# Side-chain changes in a minibinder directed at EACC1

The target was the effector-associated constant component EACC1 from Micromonosporaceae.

Target sequence: MPTTITIDSTEPEIFALADWCRRDDTLRTARIAPVSNRAAEPGAMGLLSDSLQVVSDHEALLTAVATTVGVWLGTRHRRTRIRVRHGERSVEIDTGHLKDPEKIASFITRQLDPARDADKD

Starting binder sequence: SLRRLFDRFYEERVRDVPDALVRRLFREYGDEVAREARRKGGGLTVRDLLRLYRRHIERNADRLTDEQENRLGFLAYQFVKRYRRARAA

Predicted complex (target, then binder):
């Protein structure tokens, strides 16, 4: 079964992250698709791509995405807030509170792993 | 060495970038990274590289369009990825 990881942000950030994911060796086999959460607004362009879908059969996809996002957030000089979703789970990351790429990646992986235990609550 | 890795990355990915300000600012970033590595007596962590990058961009933000800033961020990400791979080897 393919895995889907979705990242919600603003359109410029989604475009930048899509480029990064497409060039990342660990995500080369993944399908990378900017999408819109606001599709179907009348008269609106419906053109804002404020989410990014990353789809792959690769079993370590969550770890690869979490690592990429952690470094990407680390390059932002402005405070950045994103949401990462995997199945029914989601997590929000705000670089005003956490900036260490390794800690960000670990936090995303821990929160979105469907097999996680409850030891961190 | 970190300087040698940066110079190789620059020649491969940065030298042909059309925007001269992007090229110049990225070179300045690399010079700062090399200076900091010498001051600390060795290699820098990924966190160090990104902290230096963010500070460098913050100092120059008034001169940059959103597109230029995104381009610099992409280059920094690619450099950090290469640095991680070099450390793992």
């Amino acid at each position: 079964m393919p895995t889907t990881i979705t990242i919600d942000s603003t359109e410029p950030e989604i475009f930048a992250l899509a480029d990064w994911c497409r060039r990342d060796d660990t995500l080369r086999t993944a399908r990378i698709a900017p999408v819109s959460n606001r599709a179907a607004e009348p008269g609106a362009m419906g053109l804002l791509s404020d989410s990014l879908q990353v789809v792959s059969d690769h079993e370590a996809l969550l770890t690869a995405v979490a690592t990429t996002v952690g470094v990407w957030l680390g390059t932002r000089h402005r405070r950045t807030r994103i949401r990462v979703r995997h199945g029914e789970r989601s997590v929000e990351i705000d670089t005003g509170h956490l900036k260490d790429p390794e800690k960000i990646a670990s936090f995303i992986t821990r929160q979105l792993d469907p097999a996680r235990d409850a030891d961190k609550d | 060495s970190l300087r040698r890795l940066f110079d190789r990355f620059y020649e491969e990915r940065v030298r042909d970038v059309p925007d001269a300000l992007v090229r110049r600012l990225f070179r300045e970033y690399g010079d700062e990274v090399a200076r900091e590595a010498r001051r600390k007596g060795g290699g820098l962590t990924v966190r160090d590289l990104l902290r230096l990058y963010r500070r460098h961009i913050e100092r120059n933000a008034d001169r940059l369009t959103d597109e230029q800033e995104n381009r610099l961020g992409f280059l920094a990400y690619q450099f950090v990825k290469r640095y991680r791979r070099a450390r793992a080897a």

All structures and effects on binding described here were computed rather than measured.

## Val46 to Leu and Ala61 to Asn

The first trial changed Val46 to Leu and Ala61 to Asn, and predicted affinity was essentially unchanged. Both lay in binder helix 3. Leu46 reached the target's Glu102, which valine had not steadily touched, and Asn61 rested against target His77, which alanine had only grazed. These added contacts brought no net benefit, and the starting design remained the parent sequence.

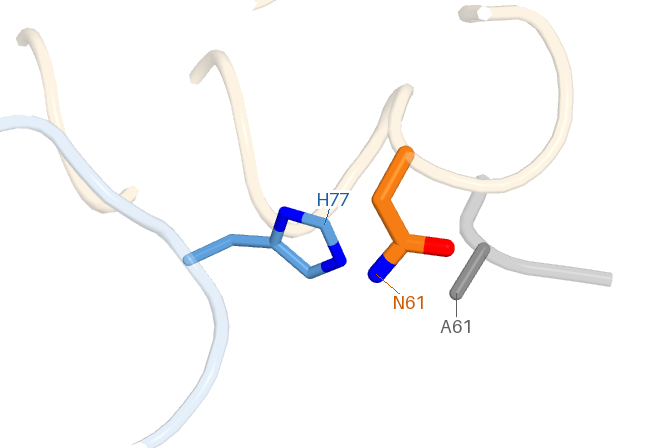
Ala61 to Asn beside target His77, with the old side chain in gray, the new one in orange and target residues in blue. These views use one predicted model apiece and draw its polar contacts as dashes; the description keeps to bonds found in a majority of the models.

## Gly73 to Leu

Changing Gly73 to Leu in helix 4 was predicted to be severely damaging. The glycine had lightly touched the target's Trp20 and Thr75, whereas the variant could not be placed on the target with confidence. There was probably too little room here for a bulky side chain, and the change was discarded.

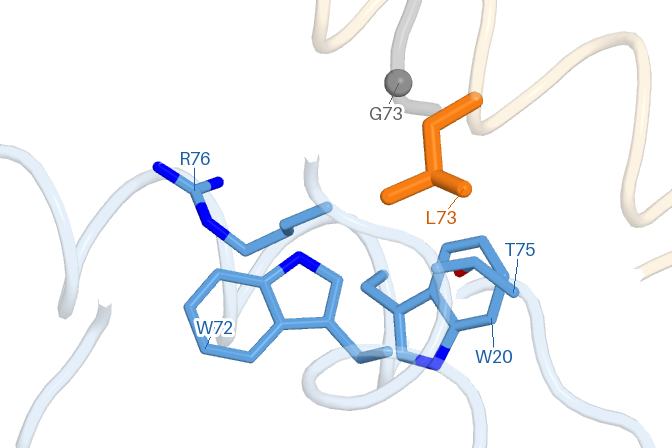
Gly73 to Leu, with target Trp20, Trp72, Thr75 and Arg76.

## Tyr53 to His

With Tyr53 changed to His, predicted binding was stronger. Both rings lay against the target's Thr75 from helix 3, and the binder's Glu58 gained contact with target His77. The smaller imidazole may have fitted more comfortably beside the threonine, although the contacts did not establish a cause. His53 entered the parent sequence.

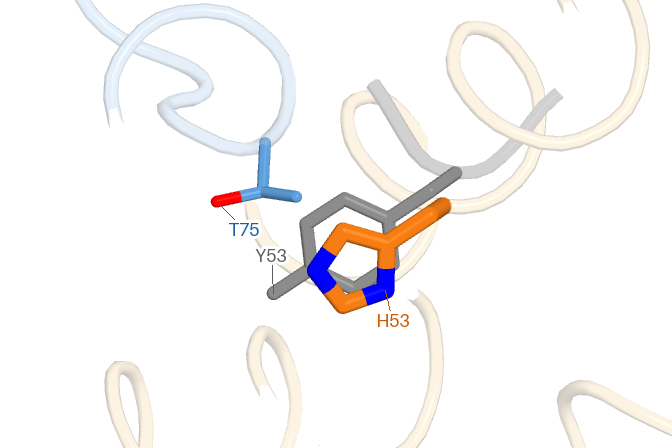
Tyr53 to His beside target Thr75.

## Leu50 to Tyr and Phe74 to Ser

Leu50 to Tyr, combined with Phe74 to Ser, gave a much higher predicted affinity. In the parent sequence, Leu50 had touched only the target's Pro101, while tyrosine also covered Val71 and Thr75. A broad ring plausibly suited this largely nonpolar patch. Ser74, in helix 4, kept contact with target Trp20 but gave up the phenylalanine's contacts with Arg23 and Asp24. Elsewhere, binder Glu69 gained a hydrogen bond to the backbone of target His77. The wider reach of Tyr50 was an attractive explanation, but neither change was tested alone, and both were carried forward.

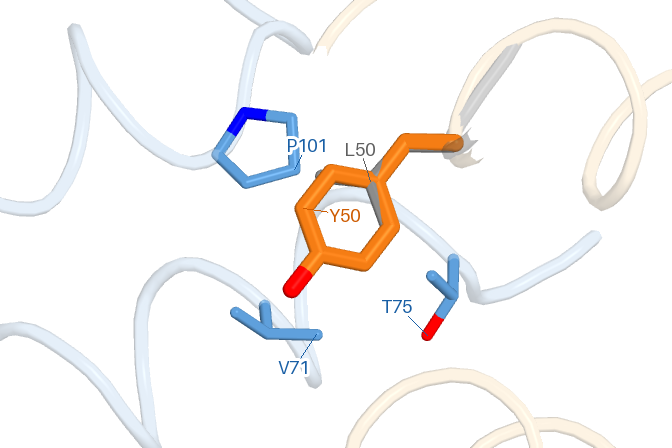
Leu50 to Tyr with target Val71, Thr75 and Pro101, the old binder being laid onto the new pose.

## Lys81 to Tyr

Predicted affinity decreased when Lys81 was changed to Tyr. From helix 4, the lysine had formed salt bridges with Asp24 and Asp25 in an acidic target loop, whereas the uncharged tyrosine lay against neighbouring Thr26. Binder Arg13 picked up a salt bridge to target Asp25, but this apparently did not compensate. Lys81 was retained.

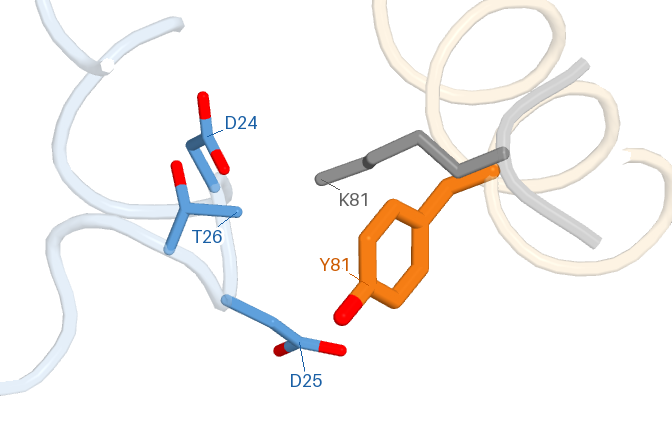
Lys81 to Tyr, with target Asp24, Asp25 and Thr26.

## Asp66 to Glu and Glu69 to Ala

A variant carrying Asp66 to Glu and Glu69 to Ala, both in helix 4, was inferior by the score. Unlike the aspartate, Glu66 reached the target, touching Ala16 and pairing with Arg76. Ala69, however, lost the hydrogen bond to the backbone of target His77 and made no stable contact. That loss may have outweighed the new salt bridge, though the two effects could not be separated. Neither change was kept.

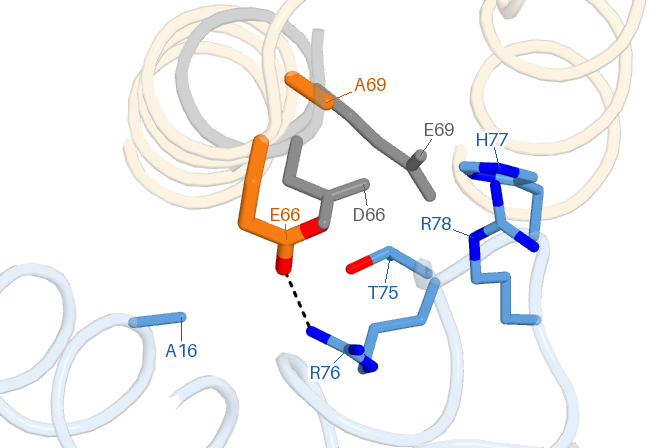
Glu69 to Ala and Asp66 to Glu, with target Ala16, Arg76 and His77 among the residues drawn.

## Glu69 to Asp and Asn70 to Trp

Glu69 to Asp together with Asn70 to Trp made predicted binding far weaker, and no reliable pose emerged. In the parent sequence, Asn70 had hydrogen-bonded to the target's Ala16 backbone and to Asp19 and Trp72. A bulky indole was unlikely to reproduce this network, and the shorter Asp69 may have fallen short of target His77. The pair was rejected.

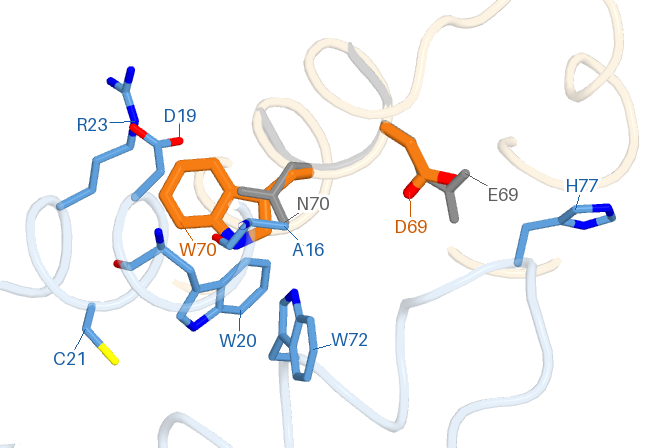
Asn70 to Trp and Glu69 to Asp, with the variant laid onto the earlier design's pose near target Ala16, Asp19, Trp72 and His77.

## Arg84 to Lys

The change from Arg84 to Lys was predicted to be tolerated, with no clear gain. Either basic side chain formed a salt bridge from helix 4 to the target's Glu102, so the interaction was conserved. The parent sequence kept arginine.

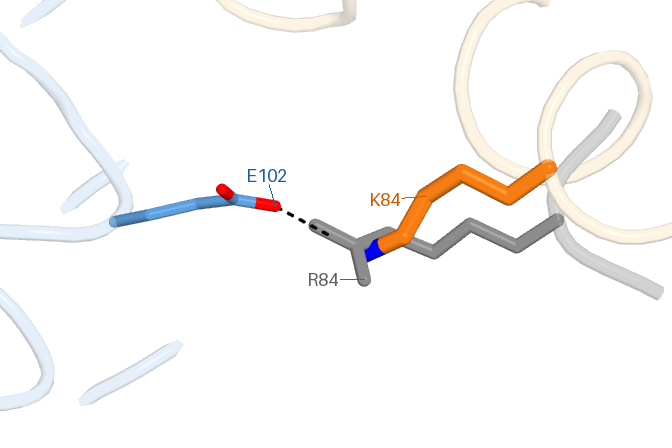
Arg84 to Lys beside target Glu102.

## Asp66 to Phe and Tyr77 to Lys

Changing Asp66 to Phe and Tyr77 to Lys left predicted affinity at about the same level. Phe66 made new contacts with the target's Ala16 and Asp19. In helix 4, Tyr77 had lain against target Trp20, Thr67, Thr68 and Val71; lysine kept only Val71 of these, but formed a salt bridge with Asp24 as binder Lys81 lost its own. Gains and losses may have cancelled, and the changes were not adopted.

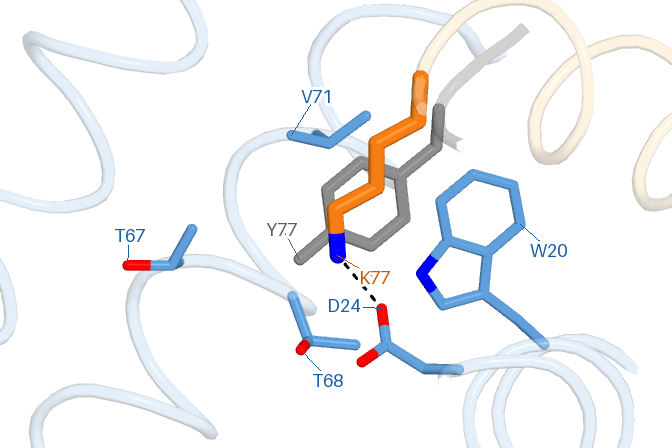
Tyr77 to Lys, with target Trp20, Asp24, Thr67, Thr68 and Val71.

## Asn70 to His

Asn70 to His sharply lowered predicted affinity. Histidine lay against the target's Ala16 and Trp20 and still hydrogen-bonded to Asp19, but the bonds to the Ala16 backbone and Trp72 disappeared. Binder Lys81 also lost its salt bridge to target Asp25. The rigid ring probably could not present its polar atoms as the amide had, and Asn70 stayed.

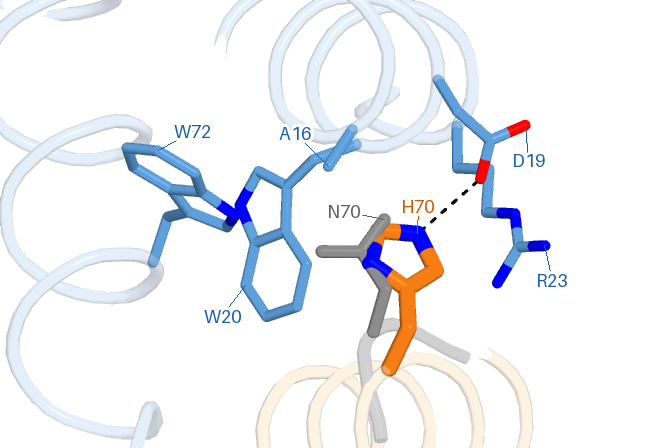
Asn70 to His, with target Ala16, Asp19, Trp20 and Trp72.

## Asn70 to Ile

Predicted binding was also much weaker with Asn70 changed to Ile, which was set aside. Isoleucine still touched the target's Ala16, but its hydrocarbon side chain could form none of the asparagine's hydrogen bonds. Packing alone therefore seemed insufficient at this site.

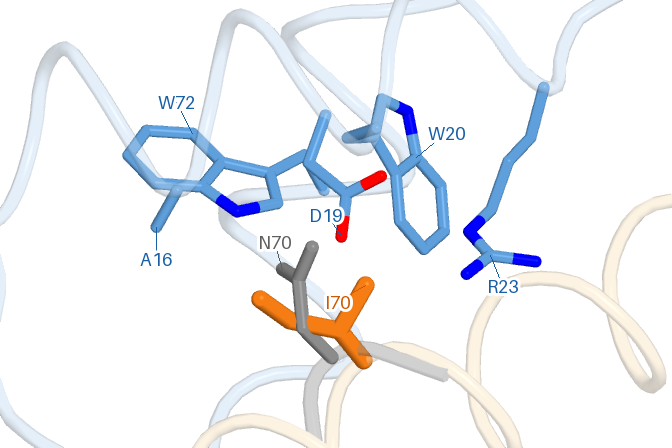
Asn70 to Ile, with target Ala16, Asp19 and Trp72.

## Arg54 to Trp and Lys81 to His

The combination of Arg54 to Trp and Lys81 to His was far inferior by the score. In helix 3, Arg54 had hydrogen-bonded to the backbone of target Gly74, whereas tryptophan merely rested on Thr75 and Lys99. His81 lost the salt bridges to target Asp24 and Asp25 and found no lasting partner. The result agreed with a preference for positive charge near that loop, but the share due to each change was unknown. The parent sequence was unaltered.

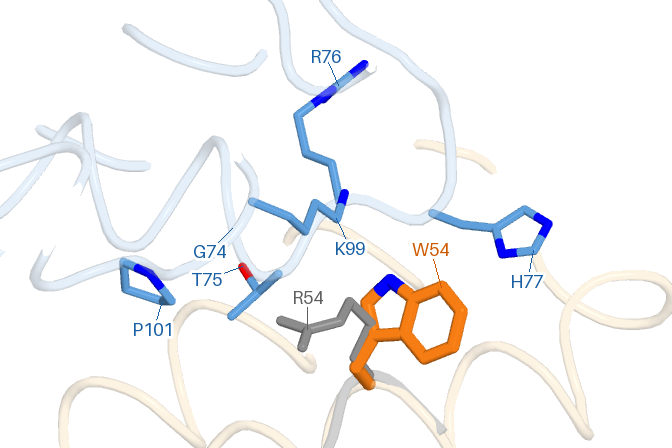
Arg54 to Trp, with target Gly74, Thr75 and Lys99 among the residues drawn.

## His53 to Arg and Arg85 to Glu

His53 to Arg with Arg85 to Glu was predicted to be highly damaging and yielded no dependable model of the complex. A long, charged arginine may have fitted poorly where histidine had met the target's Thr75. Arg85 had no steady contact in the parent sequence, but it had paired with target Asp25 in the starting design, so a glutamate there may have been repelled. Both changes were dropped.

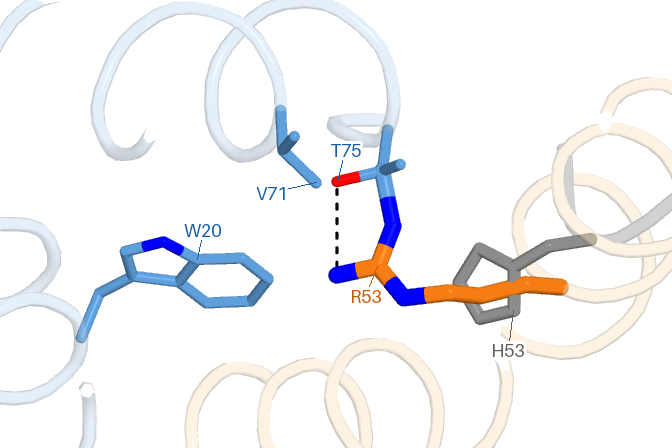
His53 to Arg, with target Trp20, Val71 and Thr75.

## Asn70 to Gln and Ser74 to Phe

Predicted affinity increased when Asn70 was changed to Gln and Ser74 to Phe. Glutamine preserved the hydrogen bonds to the target's Ala16 backbone and Trp72, lost the one to Asp19, and added contact with Trp20. Because histidine had kept only the Asp19 bond and fared poorly, the bonds that glutamine preserved appeared to matter more. Phe74, the original residue, again spread over target Trp20, Arg23 and Asp24. Either change could have supplied the gain, and both joined the parent sequence.

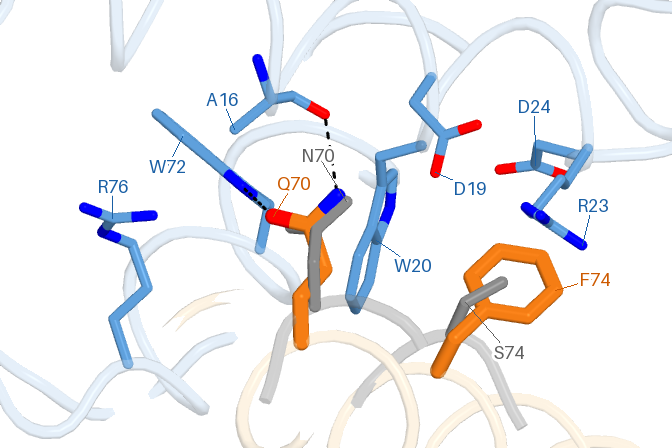
Asn70 to Gln and Ser74 to Phe, with target Ala16, Trp20, Arg23, Asp24 and Trp72 among the residues drawn.

## Glu11 to Ala and Glu58 to Ala

Changing Glu11 to Ala and Glu58 to Ala had little effect on predicted binding. Position 11, in helix 1, had no stable target contact with either residue, and position 58, in helix 3, only brushed target His77. Both seemed peripheral, and the glutamates remained.

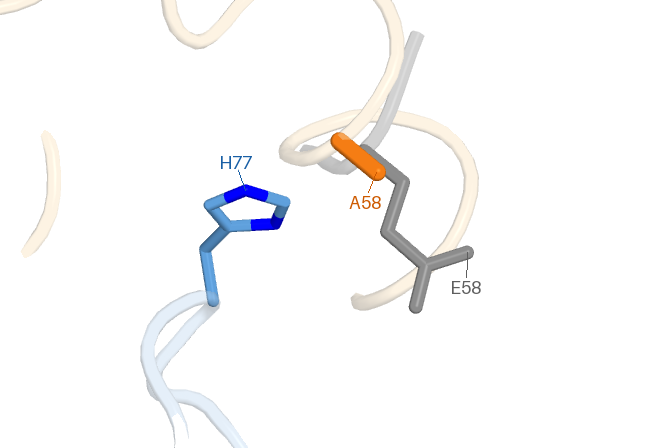
Glu58 to Ala beside target His77.

## Arg84 to Asn

Arg84 to Asn was about level with the parent sequence by the score and was not adopted. The short, neutral asparagine lost the salt bridge to the target's Glu102 without replacing it. That ion pair evidently contributed little in the model, perhaps because water competed for the charges.

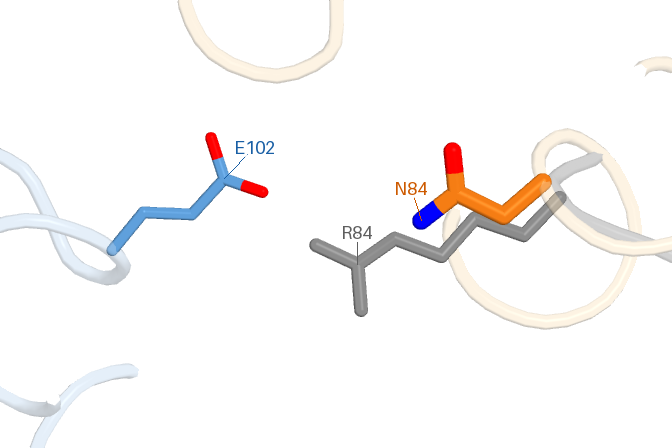
Arg84 to Asn near target Glu102.

## Glu69 to Thr and Arg84 to Gln

Glu69 to Thr with Arg84 to Gln was predicted to be tolerated but offered no advantage, so the parent sequence stood. Thr69 lost the hydrogen bond to the backbone of target His77 and only skimmed that residue and Thr75, while Gln84 made slight contact with target Glu102. The His77 bond was thus dispensable in this background, so its loss alone might not explain the earlier results with Ala69 and Asp69.

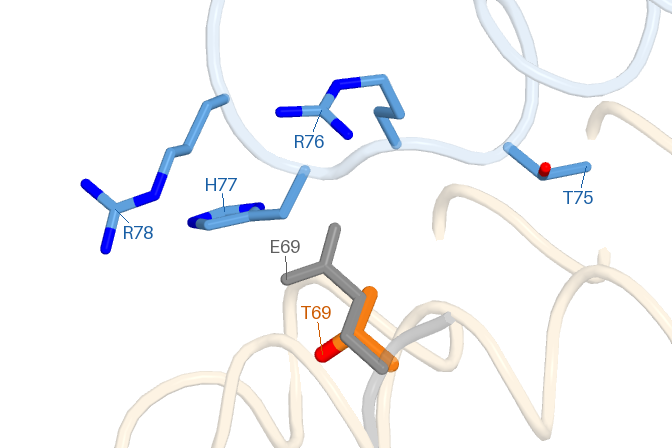
Glu69 to Thr, with target Thr75, Arg76, His77 and Arg78.

## The resulting design

The best design differed from the start by Leu50 to Tyr, Tyr53 to His and Asn70 to Gln. Its predicted binding was much stronger, and its interface was modelled with confidence.

Final binder sequence: SLRRLFDRFYEERVRDVPDALVRRLFREYGDEVAREARRKGGGLTVRDLYRLHRRHIERNADRLTDEQEQRLGFLAYQFVKRYRRARAA

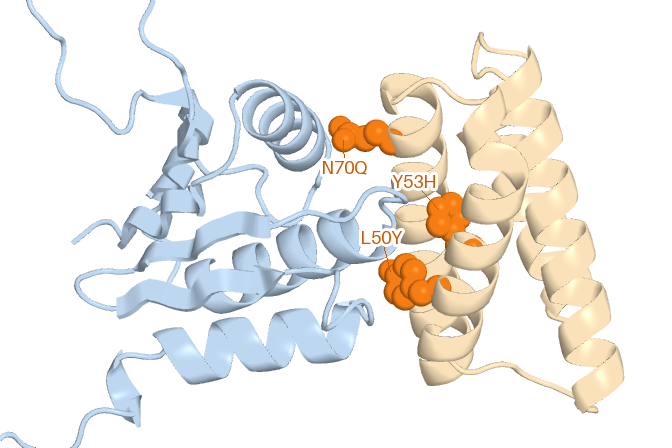
The whole final complex, with the target in pale blue, the binder in pale orange and side chains that differ from the start as orange spheres.

## What the predictions favored

On binder helix 3, the predictions favored Tyr50 across the target's Val71, Thr75 and Pro101, and a compact His53 against Thr75. The best design also kept Arg54 bonded to the target backbone at Gly74 and Lys99, although this residue was never varied alone.

On helix 4, they favored an amide at position 70 that could hydrogen-bond to the target's Ala16 backbone and Trp72, glycine at 73, and lysine at 81 facing target Asp24 and Asp25. Phe74 and Tyr77 covered target Trp20, though neither ring was indispensable when replaced alongside another change. Binder positions 11, 58 and 84 were permissive, and 69 accepted threonine.

The changes to avoid were bulk at binder position 73, rings or purely nonpolar side chains at 70, and loss of the positive charge at 81. Trp54, Arg53, Glu85, Ala69, Asp69 and Glu66 also warranted caution, but each appeared only in a paired change that lowered predicted affinity.